Ranking variants of a minibinder against a bacterial SRPBCC domain-containing protein

The target is an SRPBCC domain-containing protein from bacteria.

Target sequence: MTSQATQQNGQAVKVKHTFKLQYSVKVNIAAPAEKIWGLLTNAADFPKWNSTVEKIEGQIALNEKITVFVKLSKRPFNLKVSELVPNKKMVWQSGAAAFKGVRTYTLTDCADGTADFEMQEVFSGFMLPLIAGSLPDFTQAFEDFAADLKTASEAG

Starting binder sequence: NNEAEEEIALLELIISVIEKLIVLIRKRGSSKKAQENIATLKKAKALSKSLIAALEADPESEVLEKMTKEENDTRYDAMDIYLEWKKKNQ

The predicted pose of the binder on its target:
């Protein structure tokens, strides 16, 4: 049962509050969650299918630190893989109480053999109002990420 | 330790913003609200300075993780004062 059809069509949603800035995108992918997960957890291959990511240094594994280079930001993101439930959920975290970024990936197997993918980024902290104007708008990058993942997962 | 250095830089930025804001509020007068806002801003400044000192003494300190709800609320309250002032003076 789908509560918001437009939310699952690969369109990103941006929600801005004073101390919280959230991006999310949802898309149904005609592939099992295990195949999608393989793409999401292979750091070396990440830029081969994902147009928004230039490079990931490190291994995408529980409690590991990774460095993610994205096209929209001059500075790389230094992240910790703080949650990892195979084929279901992964969380990347950075920052501290002043300004924190949390990226969540969620996969849900559907009865028809497809999988629902969701990616969410939450920026939060008391410094957000000073920093938010300097952040790029990640809406298109979220849509591109989801579309690239869908294309790569459905190939072959 | 780059993570502590980044946190210290953010704390120094908020101290600078607070100091400028106190000066600007005082120029508008000494109403009861202005005095309350200045008191809140001074608490946030003092907290920021103590966090910097702790991080400079020990970059691996858990001081940020161990902040009380009241301490954290003070920092958000200070930012709300800044935002209200900025909105009125744009």
């Amino acid at each position: 049962m789908t509560s918001q059809a437009t939310q699952q069509n690969g369109q990103a949603v941006k929600v801005k509050h004073t101390f919280k800035l959230q991006y999310s995108v949802k898309v149904n992918i005609a592939a099992p969650a295990e195949k999608i997960w393989g793409l999401l957890t292979n750091a070396a291959d990440f830029p081969k299918w994902n147009s928004t990511v230039e490079k990931i240094e490190g291994q995408i594994a529980l409690n590991e630190k990774i460095t993610v280079f994205v096209k929209l930001s001059k500075r790389p993101f230094n992240l910790k893989v703080s949650e990892l439930v195979p084929n279901k959920k992964m969380v990347w975290q950075s920052g501290a109480a002043a300004f924190k970024g949390v990226r969540t990936y969620t996969l849900t197997d559907c009865a028809d053999g497809t999988a629902d993918f969701e990616m969410q980024e939450v920026f939060s902290g008391f410094m957000l109002p000073l920093i938010a104007g300097s952040l790029p708008d990640f809406t298109q990058a979220f849509e591109d990420f989801a579309a690239d993942l869908k294309t790569a997962s459905e190939a072959g | 330790n780059n993570e502590a250095e980044e946190e210290i830089a953010l704390l120094e930025l908020i101290i600078s913003v607070i100091e400028k804001l106190i000066v600007l509020i005082r120029k508008r007068g000494s109403s009861k609200k202005a005095q309350e806002n200045i008191a809140t801003l001074k608490k946030a400044k003092a907290l920021s300075k103590s966090l910097i000192a702790a991080l400079e003494a020990d970059p691996e300190s858990e001081v940020l993780e161990k902040m009380t709800k009241e301490e954290n609320d003070t920092r958000y309250d200070a930012m709300d004062i800044y935002l209200e002032w900025k909105k009125k003076n744009q």

All structures and binding effects described here are computed predictions, not measurements.

What does E7P do to the starting design? The binder's Glu7 sits in helix 1, and its partners are unknown because the start cannot be placed reliably on the target. The edit is computed to be unfavorable. The variant has no dependable placement either, but proline lacks a backbone amide hydrogen and probably disturbs the helix.

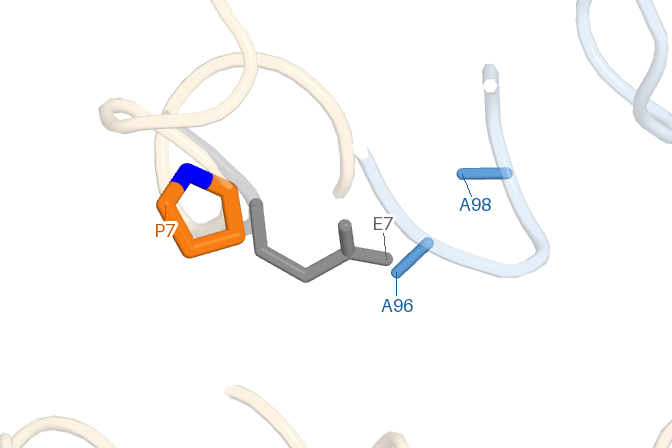
E7P is shown with the old side chain in gray, the new one in orange, and target residues Ala96 and Ala98 in blue. Here and below, any dashes link polar atoms that lie close in one sampled model; a bond that most other predictions lack is treated as absent in the text.

How does L13F+Y76L compare with the start? It enlarges the binder's Leu13 in helix 1 and replaces its Tyr76 in helix 4, neither with known contacts. Predicted affinity is lower. The binding geometry remains uncertain, and the cost could come from the added ring, the lost ring or both.

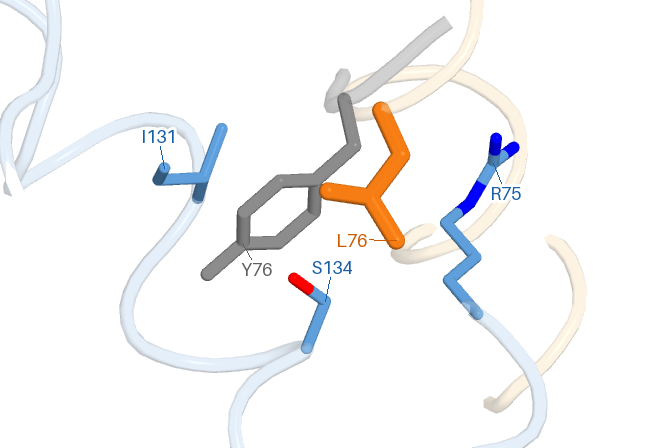
Y76L is shown near target Arg75, Ile131 and Ser134, with the old binder laid onto the new pose.

What about L10F, which turns the binder's Leu10 in helix 1, also without assigned partners, into an aromatic residue? This is computed to be unfavorable against the start. No trustworthy contacts emerge, so it is only a guess that a rigid ring fits less well than leucine.

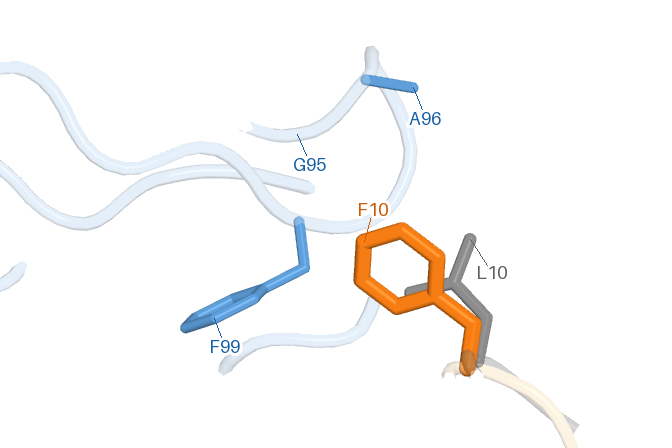
L10F appears with target Gly95, Ala96 and Phe99.

Suppose the binder's tyrosine moves back one place in helix 4 through R75Y+Y76S, replacing an arginine and a tyrosine whose contacts are unresolved. What follows? The pair has lower predicted affinity than the start. Its position on the target is again unclear, though the new tyrosine apparently cannot make up for what is removed.

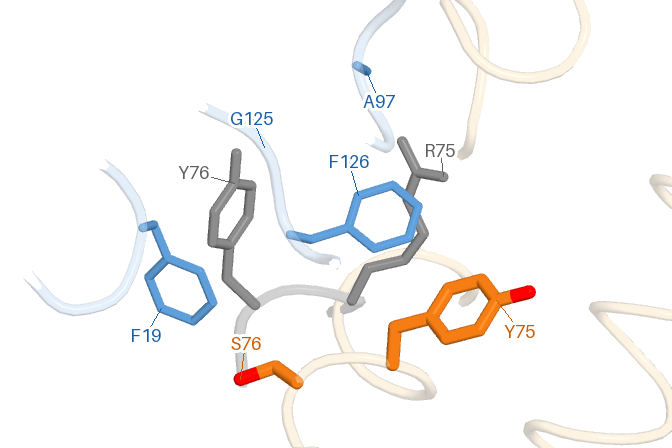
R75Y+Y76S is drawn with target Phe19, Ala97, Gly125 and Phe126.

How does helix 3 respond to L64F, at a binder leucine with no established contact? Predicted affinity is about the same, and the start remains the current lead. There is still no reliable complex to inspect, but the position seems to tolerate a larger hydrophobic group.

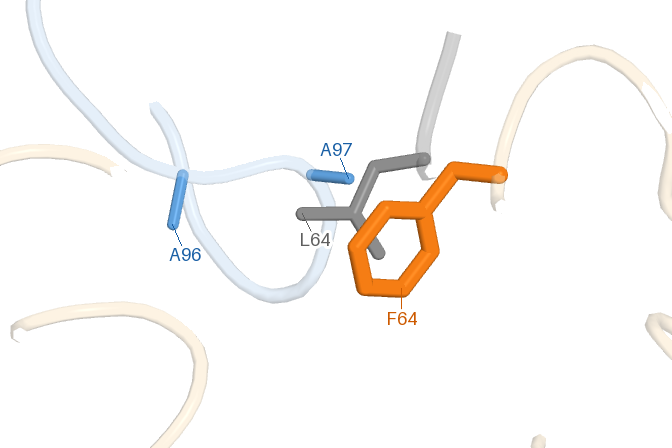
L64F is seen beside target Ala96 and Ala97.

What happens when the binder's Tyr76, its partners still undefined, changes alone in Y76I? The edit is computed to be unfavorable. Although the placement stays unsettled, this trial isolates the position and suggests that a branched aliphatic side chain cannot stand in for tyrosine's ring and hydroxyl.

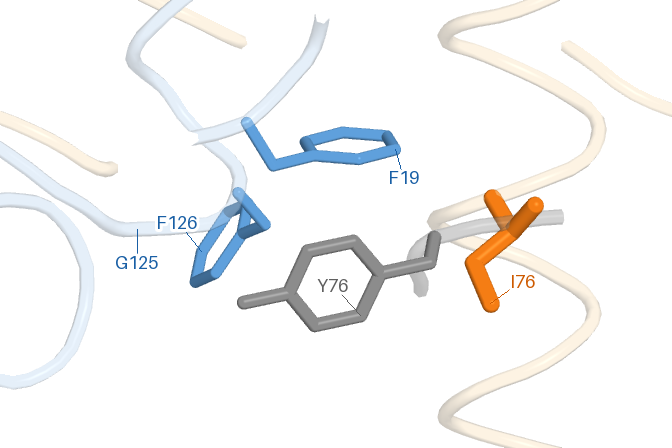
Y76I is shown with target Phe19, Gly125 and Phe126.

What would you expect from R28K, which keeps the positive charge of the binder's Arg28, a helix 1 residue with no known partner? Predicted affinity is higher, and this variant becomes the current lead. The binder can now be placed with confidence, yet its Lys28 makes no consistent contact with the target. The contacts do not explain the gain, which may be indirect.

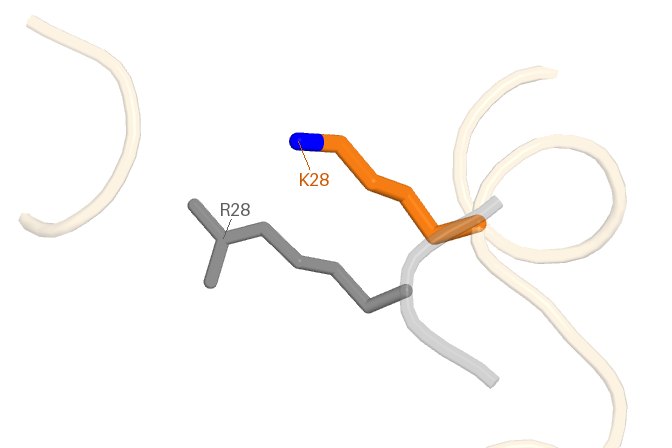
R28K is shown with no target residue near enough to draw.

With R28K carried forward, how does N2E+D80E fare? The binder's Asn2 in helix 1 only grazes target Asn78, while its Asp80 in helix 4 rests against target Phe19. The pair is computed to be favorable, and both edits join the current lead. Binder Glu2 now hydrogen-bonds to target Asn78, and binder Glu80 keeps the contact with target Phe19. Glutamate's longer reach may help at either site, as may its preference for helices, but neither edit can be credited alone.

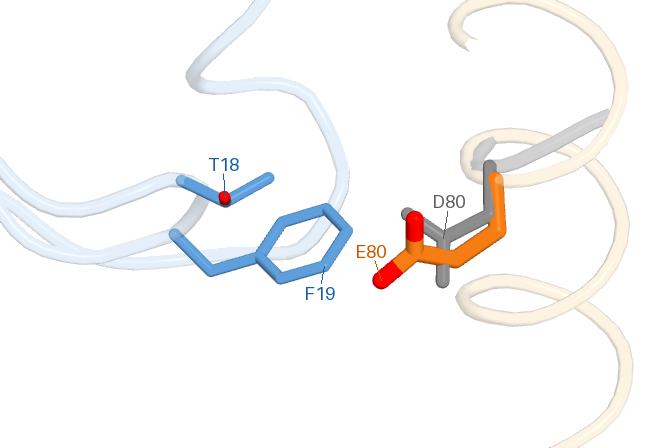
D80E appears beside target Thr18 and Phe19.

The binder's Tyr82, in helix 4, lies against target Leu130. What comes of removing its hydroxyl with Y82F? The result is higher predicted affinity, so the edit is kept. Binder Phe82 meets the same target leucine, and the likely reason for the gain is that a wholly nonpolar side chain better suits this hydrocarbon neighbor.

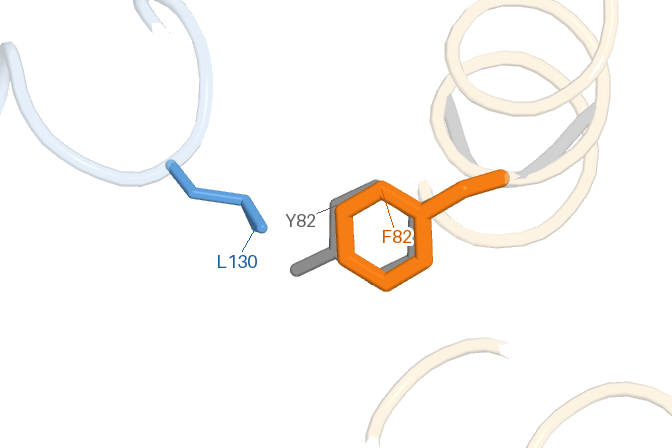
Y82F is drawn with target Leu130.

What if one ring is added and another removed, in I14F+F82L? The binder's Ile14 in helix 1 touches target Phe126 and Met127, and its Phe82 touches target Leu130. Together the edits are computed to be favorable, and the variant takes over as the current lead. Both new side chains keep those partners. Elsewhere, binder Leu64 and Met67 come against target Ala96 and Ala97 respectively, while binder Glu7 stops packing against that Ala97. The binder may be settling differently on the target's loops, though the trial cannot say which edit is responsible.

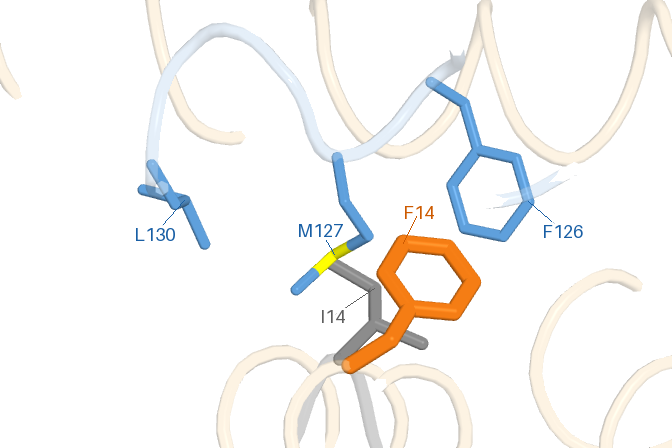
I14F is shown with target Phe126, Met127 and Leu130.

Where does L10Y+Y76A rank? The binder's Leu10 nestles against target Ala98 and Ile131. Its Tyr76 contacts target Phe19, Gly125 and Phe126, and hydrogen-bonds to the backbone of that Phe126. Predicted affinity is lower than for the current lead. Binder Tyr10 adds target Phe99 and Met127 to the old partners, but binder Ala76 retains only target Phe19. The binder's Glu6 and Glu7 gain packing against target Ala96 and Ala97 as its Leu64 and Met67 lose theirs, and the hydrogen bond to target Asn78 disappears. Either edit could be costly, since L10F and Y76I were each unfavorable alone.

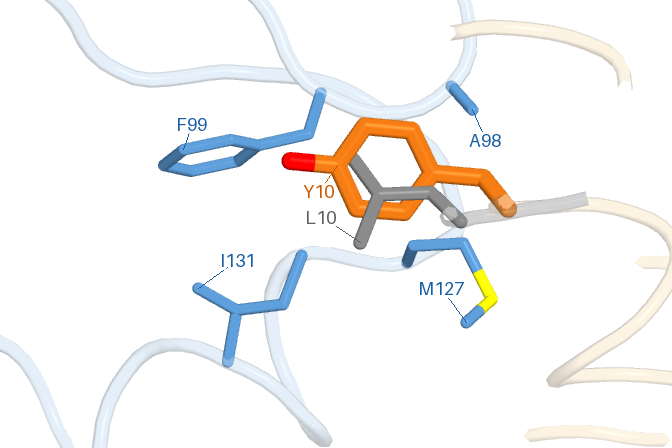
L10Y is seen among target Ala98, Phe99, Met127 and Ile131.

What does neutralizing a charge with E3Q do, given that the binder's Glu3 in helix 1 sits against target Gly95? Predicted affinity is essentially unchanged, and the current lead keeps its glutamate. Binder Gln3 preserves the contact and adds a hydrogen bond to the glycine's backbone. Such a bond may merely replace one to water, leaving little net benefit.

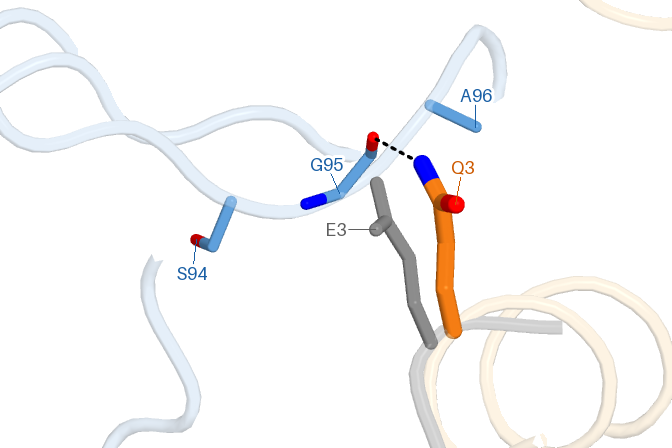
E3Q appears with target Ser94, Gly95 and Ala96.

The binder's Met79 in helix 4 touches target Phe19, Met127, Pro129 and Leu130. How does M79H turn out? It is computed to be strongly unfavorable. Binder His79 keeps these neighbors and hydrogen-bonds to the backbone of target Phe126. However, binder Leu64 and Met67 lose their contacts, and binder Glu7 shifts its packing from target Ala96 to Ala97. A rigid, polar ring probably fits this nonpolar patch much less well than flexible methionine.

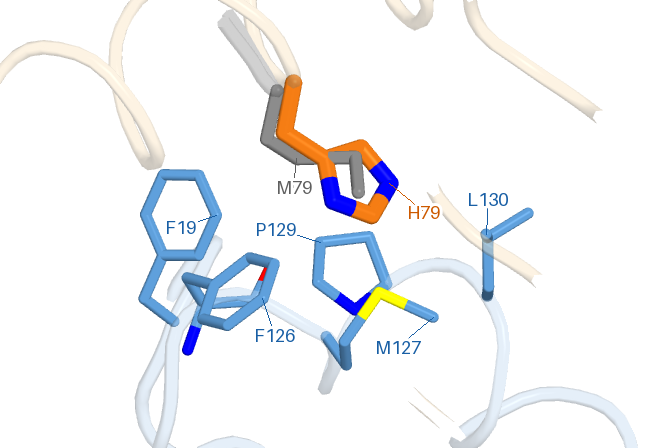
M79H is drawn with target Phe19, Phe126, Met127, Pro129 and Leu130.

And M79F, which offers that methionine's partners a nonpolar ring? Predicted affinity is far lower than for the current lead. Binder Phe79 reaches the same target residues plus Phe126, but binder Leu64 and Met67 again lose their contacts, and binder Glu7 trades packing against target Ala98 for Ala97. Polarity alone therefore cannot explain both results. The site seems to need methionine's slender, adaptable shape.

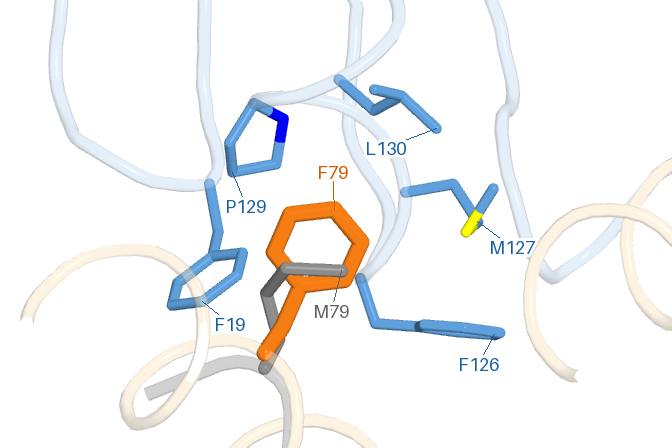
M79F is shown among target Phe19, Phe126, Met127, Pro129 and Leu130.

What is the effect of E7Y+Y76N? The binder's Glu7 lies against target Ala96 and Ala98 and hydrogen-bonds to the backbone of target Ala97 and Ala98. Its Tyr76 spans target Phe19, Gly125 and Phe126, with a backbone hydrogen bond to the last. The combination is computed to be highly unfavorable. Binder Tyr7 reproduces the glutamate's contacts, whereas binder Asn76 only brushes target Phe19 and Phe126. The binder's Leu10 also leaves target Ala98 and Ile131, and the bond to target Asn78 is lost. Removing the helix 4 tyrosine is a plausible cause, given Y76I, but the new ring in helix 1 may contribute.

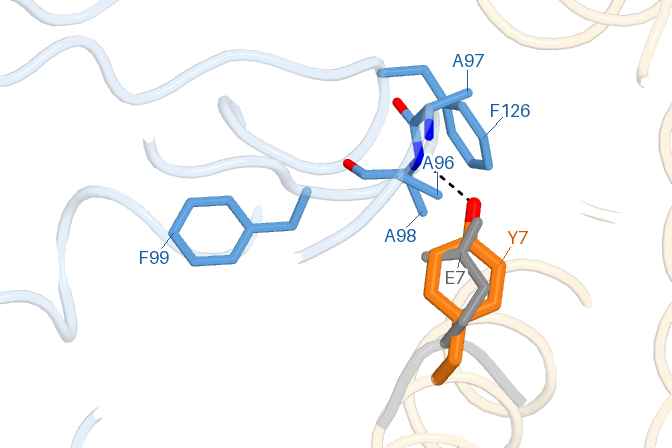
E7Y appears with target Ala96, Ala97, Ala98, Phe99 and Phe126.

The binder's Phe14 rests on target Phe126 and Met127. What happens when F14A trims it to a methyl group? Predicted affinity stays about level, and the current lead is retained. Binder Ala14 still touches both residues. The binder's Met79 gains target Phe126, its Glu7 moves its packing from target Ala98 to Ala97, its Leu10 loses target Ile131, and its Glu2 loses the bond to target Asn78. The ring thus seems dispensable, a reason not to credit it with the gain from I14F+F82L.

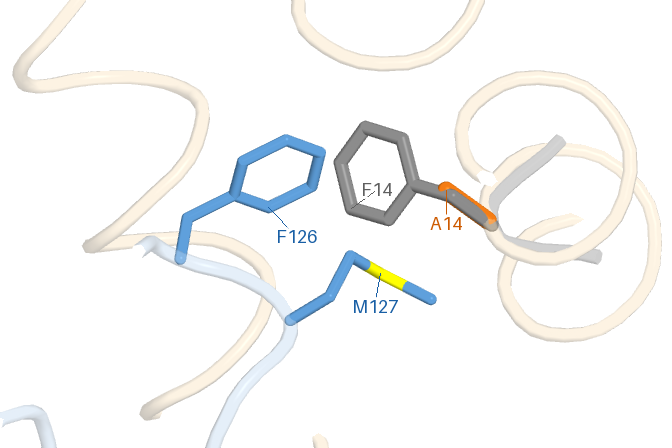
F14A is drawn beside target Phe126 and Met127.

How about E2H+F14Q, where binder Glu2 hydrogen-bonds to target Asn78 and binder Phe14 meets target Phe126 and Met127? This variant has much lower predicted affinity. It can no longer be placed reliably, so there are no new contacts to interpret. Since F14A lost both the ring and that hydrogen bond at little cost, a polar amide facing nonpolar target residues is a reasonable suspect, although the histidine cannot be excluded.

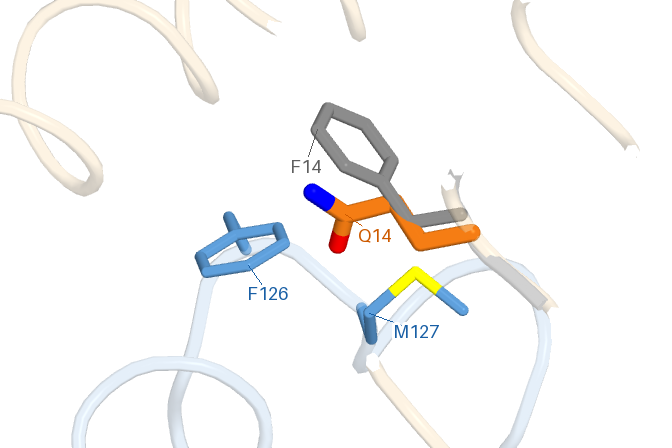
F14Q is shown near target Phe126 and Met127, with the variant laid onto the earlier design's pose.

The best design overall is the one produced by I14F+F82L, which differs from the start by N2E+I14F+R28K+D80E+Y82L. Its predicted affinity is far higher than the start's, and its interface is modelled with confidence.

Final binder sequence: NEEAEEEIALLELFISVIEKLIVLIRKKGSSKKAQENIATLKKAKALSKSLIAALEADPESEVLEKMTKEENDTRYDAMEILLEWKKKNQ

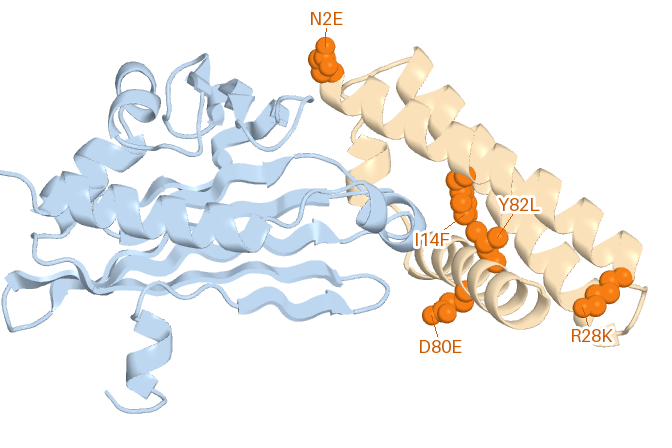
The whole final complex has the target in pale blue and the binder in pale orange, with side chains that differ from the start as orange spheres.

What, then, does this target want from a binder? The predictions favor a largely nonpolar face on helices 1 and 4, covering target Phe19, the target loop from Gly95 to Ala98, and the target's loop and helix from Gly125 to Ile131. In binder helix 4, the clearest preferences are for flexible methionine at 79 and for tyrosine at 76, which combines packing with a backbone hydrogen bond. Binder position 82 favors a nonpolar side chain against target Leu130. In binder helix 1, leucine is preferred at 10, while 14 accepts either phenylalanine or alanine.

Around that center, the favored model has binder Glu7 bonding to the backbone of target Ala97 and Ala98, binder Glu2 bonding to target Asn78, and binder Glu6 forming a salt bridge with target Arg75, though the worth of each bond is not isolated. It also keeps binder Glu80 against target Phe19, binder Leu64 and Met67 against the target's alanine loop, and binder Lys28, whose benefit is unexplained.

The predictions argue against rings at binder positions 79 and 10, replacing its Tyr76, proline at 7 and, less certainly, a polar side chain at 14. They favor side chains whose shape and polarity suit their neighbors over those that simply add a contact or a hydrogen bond.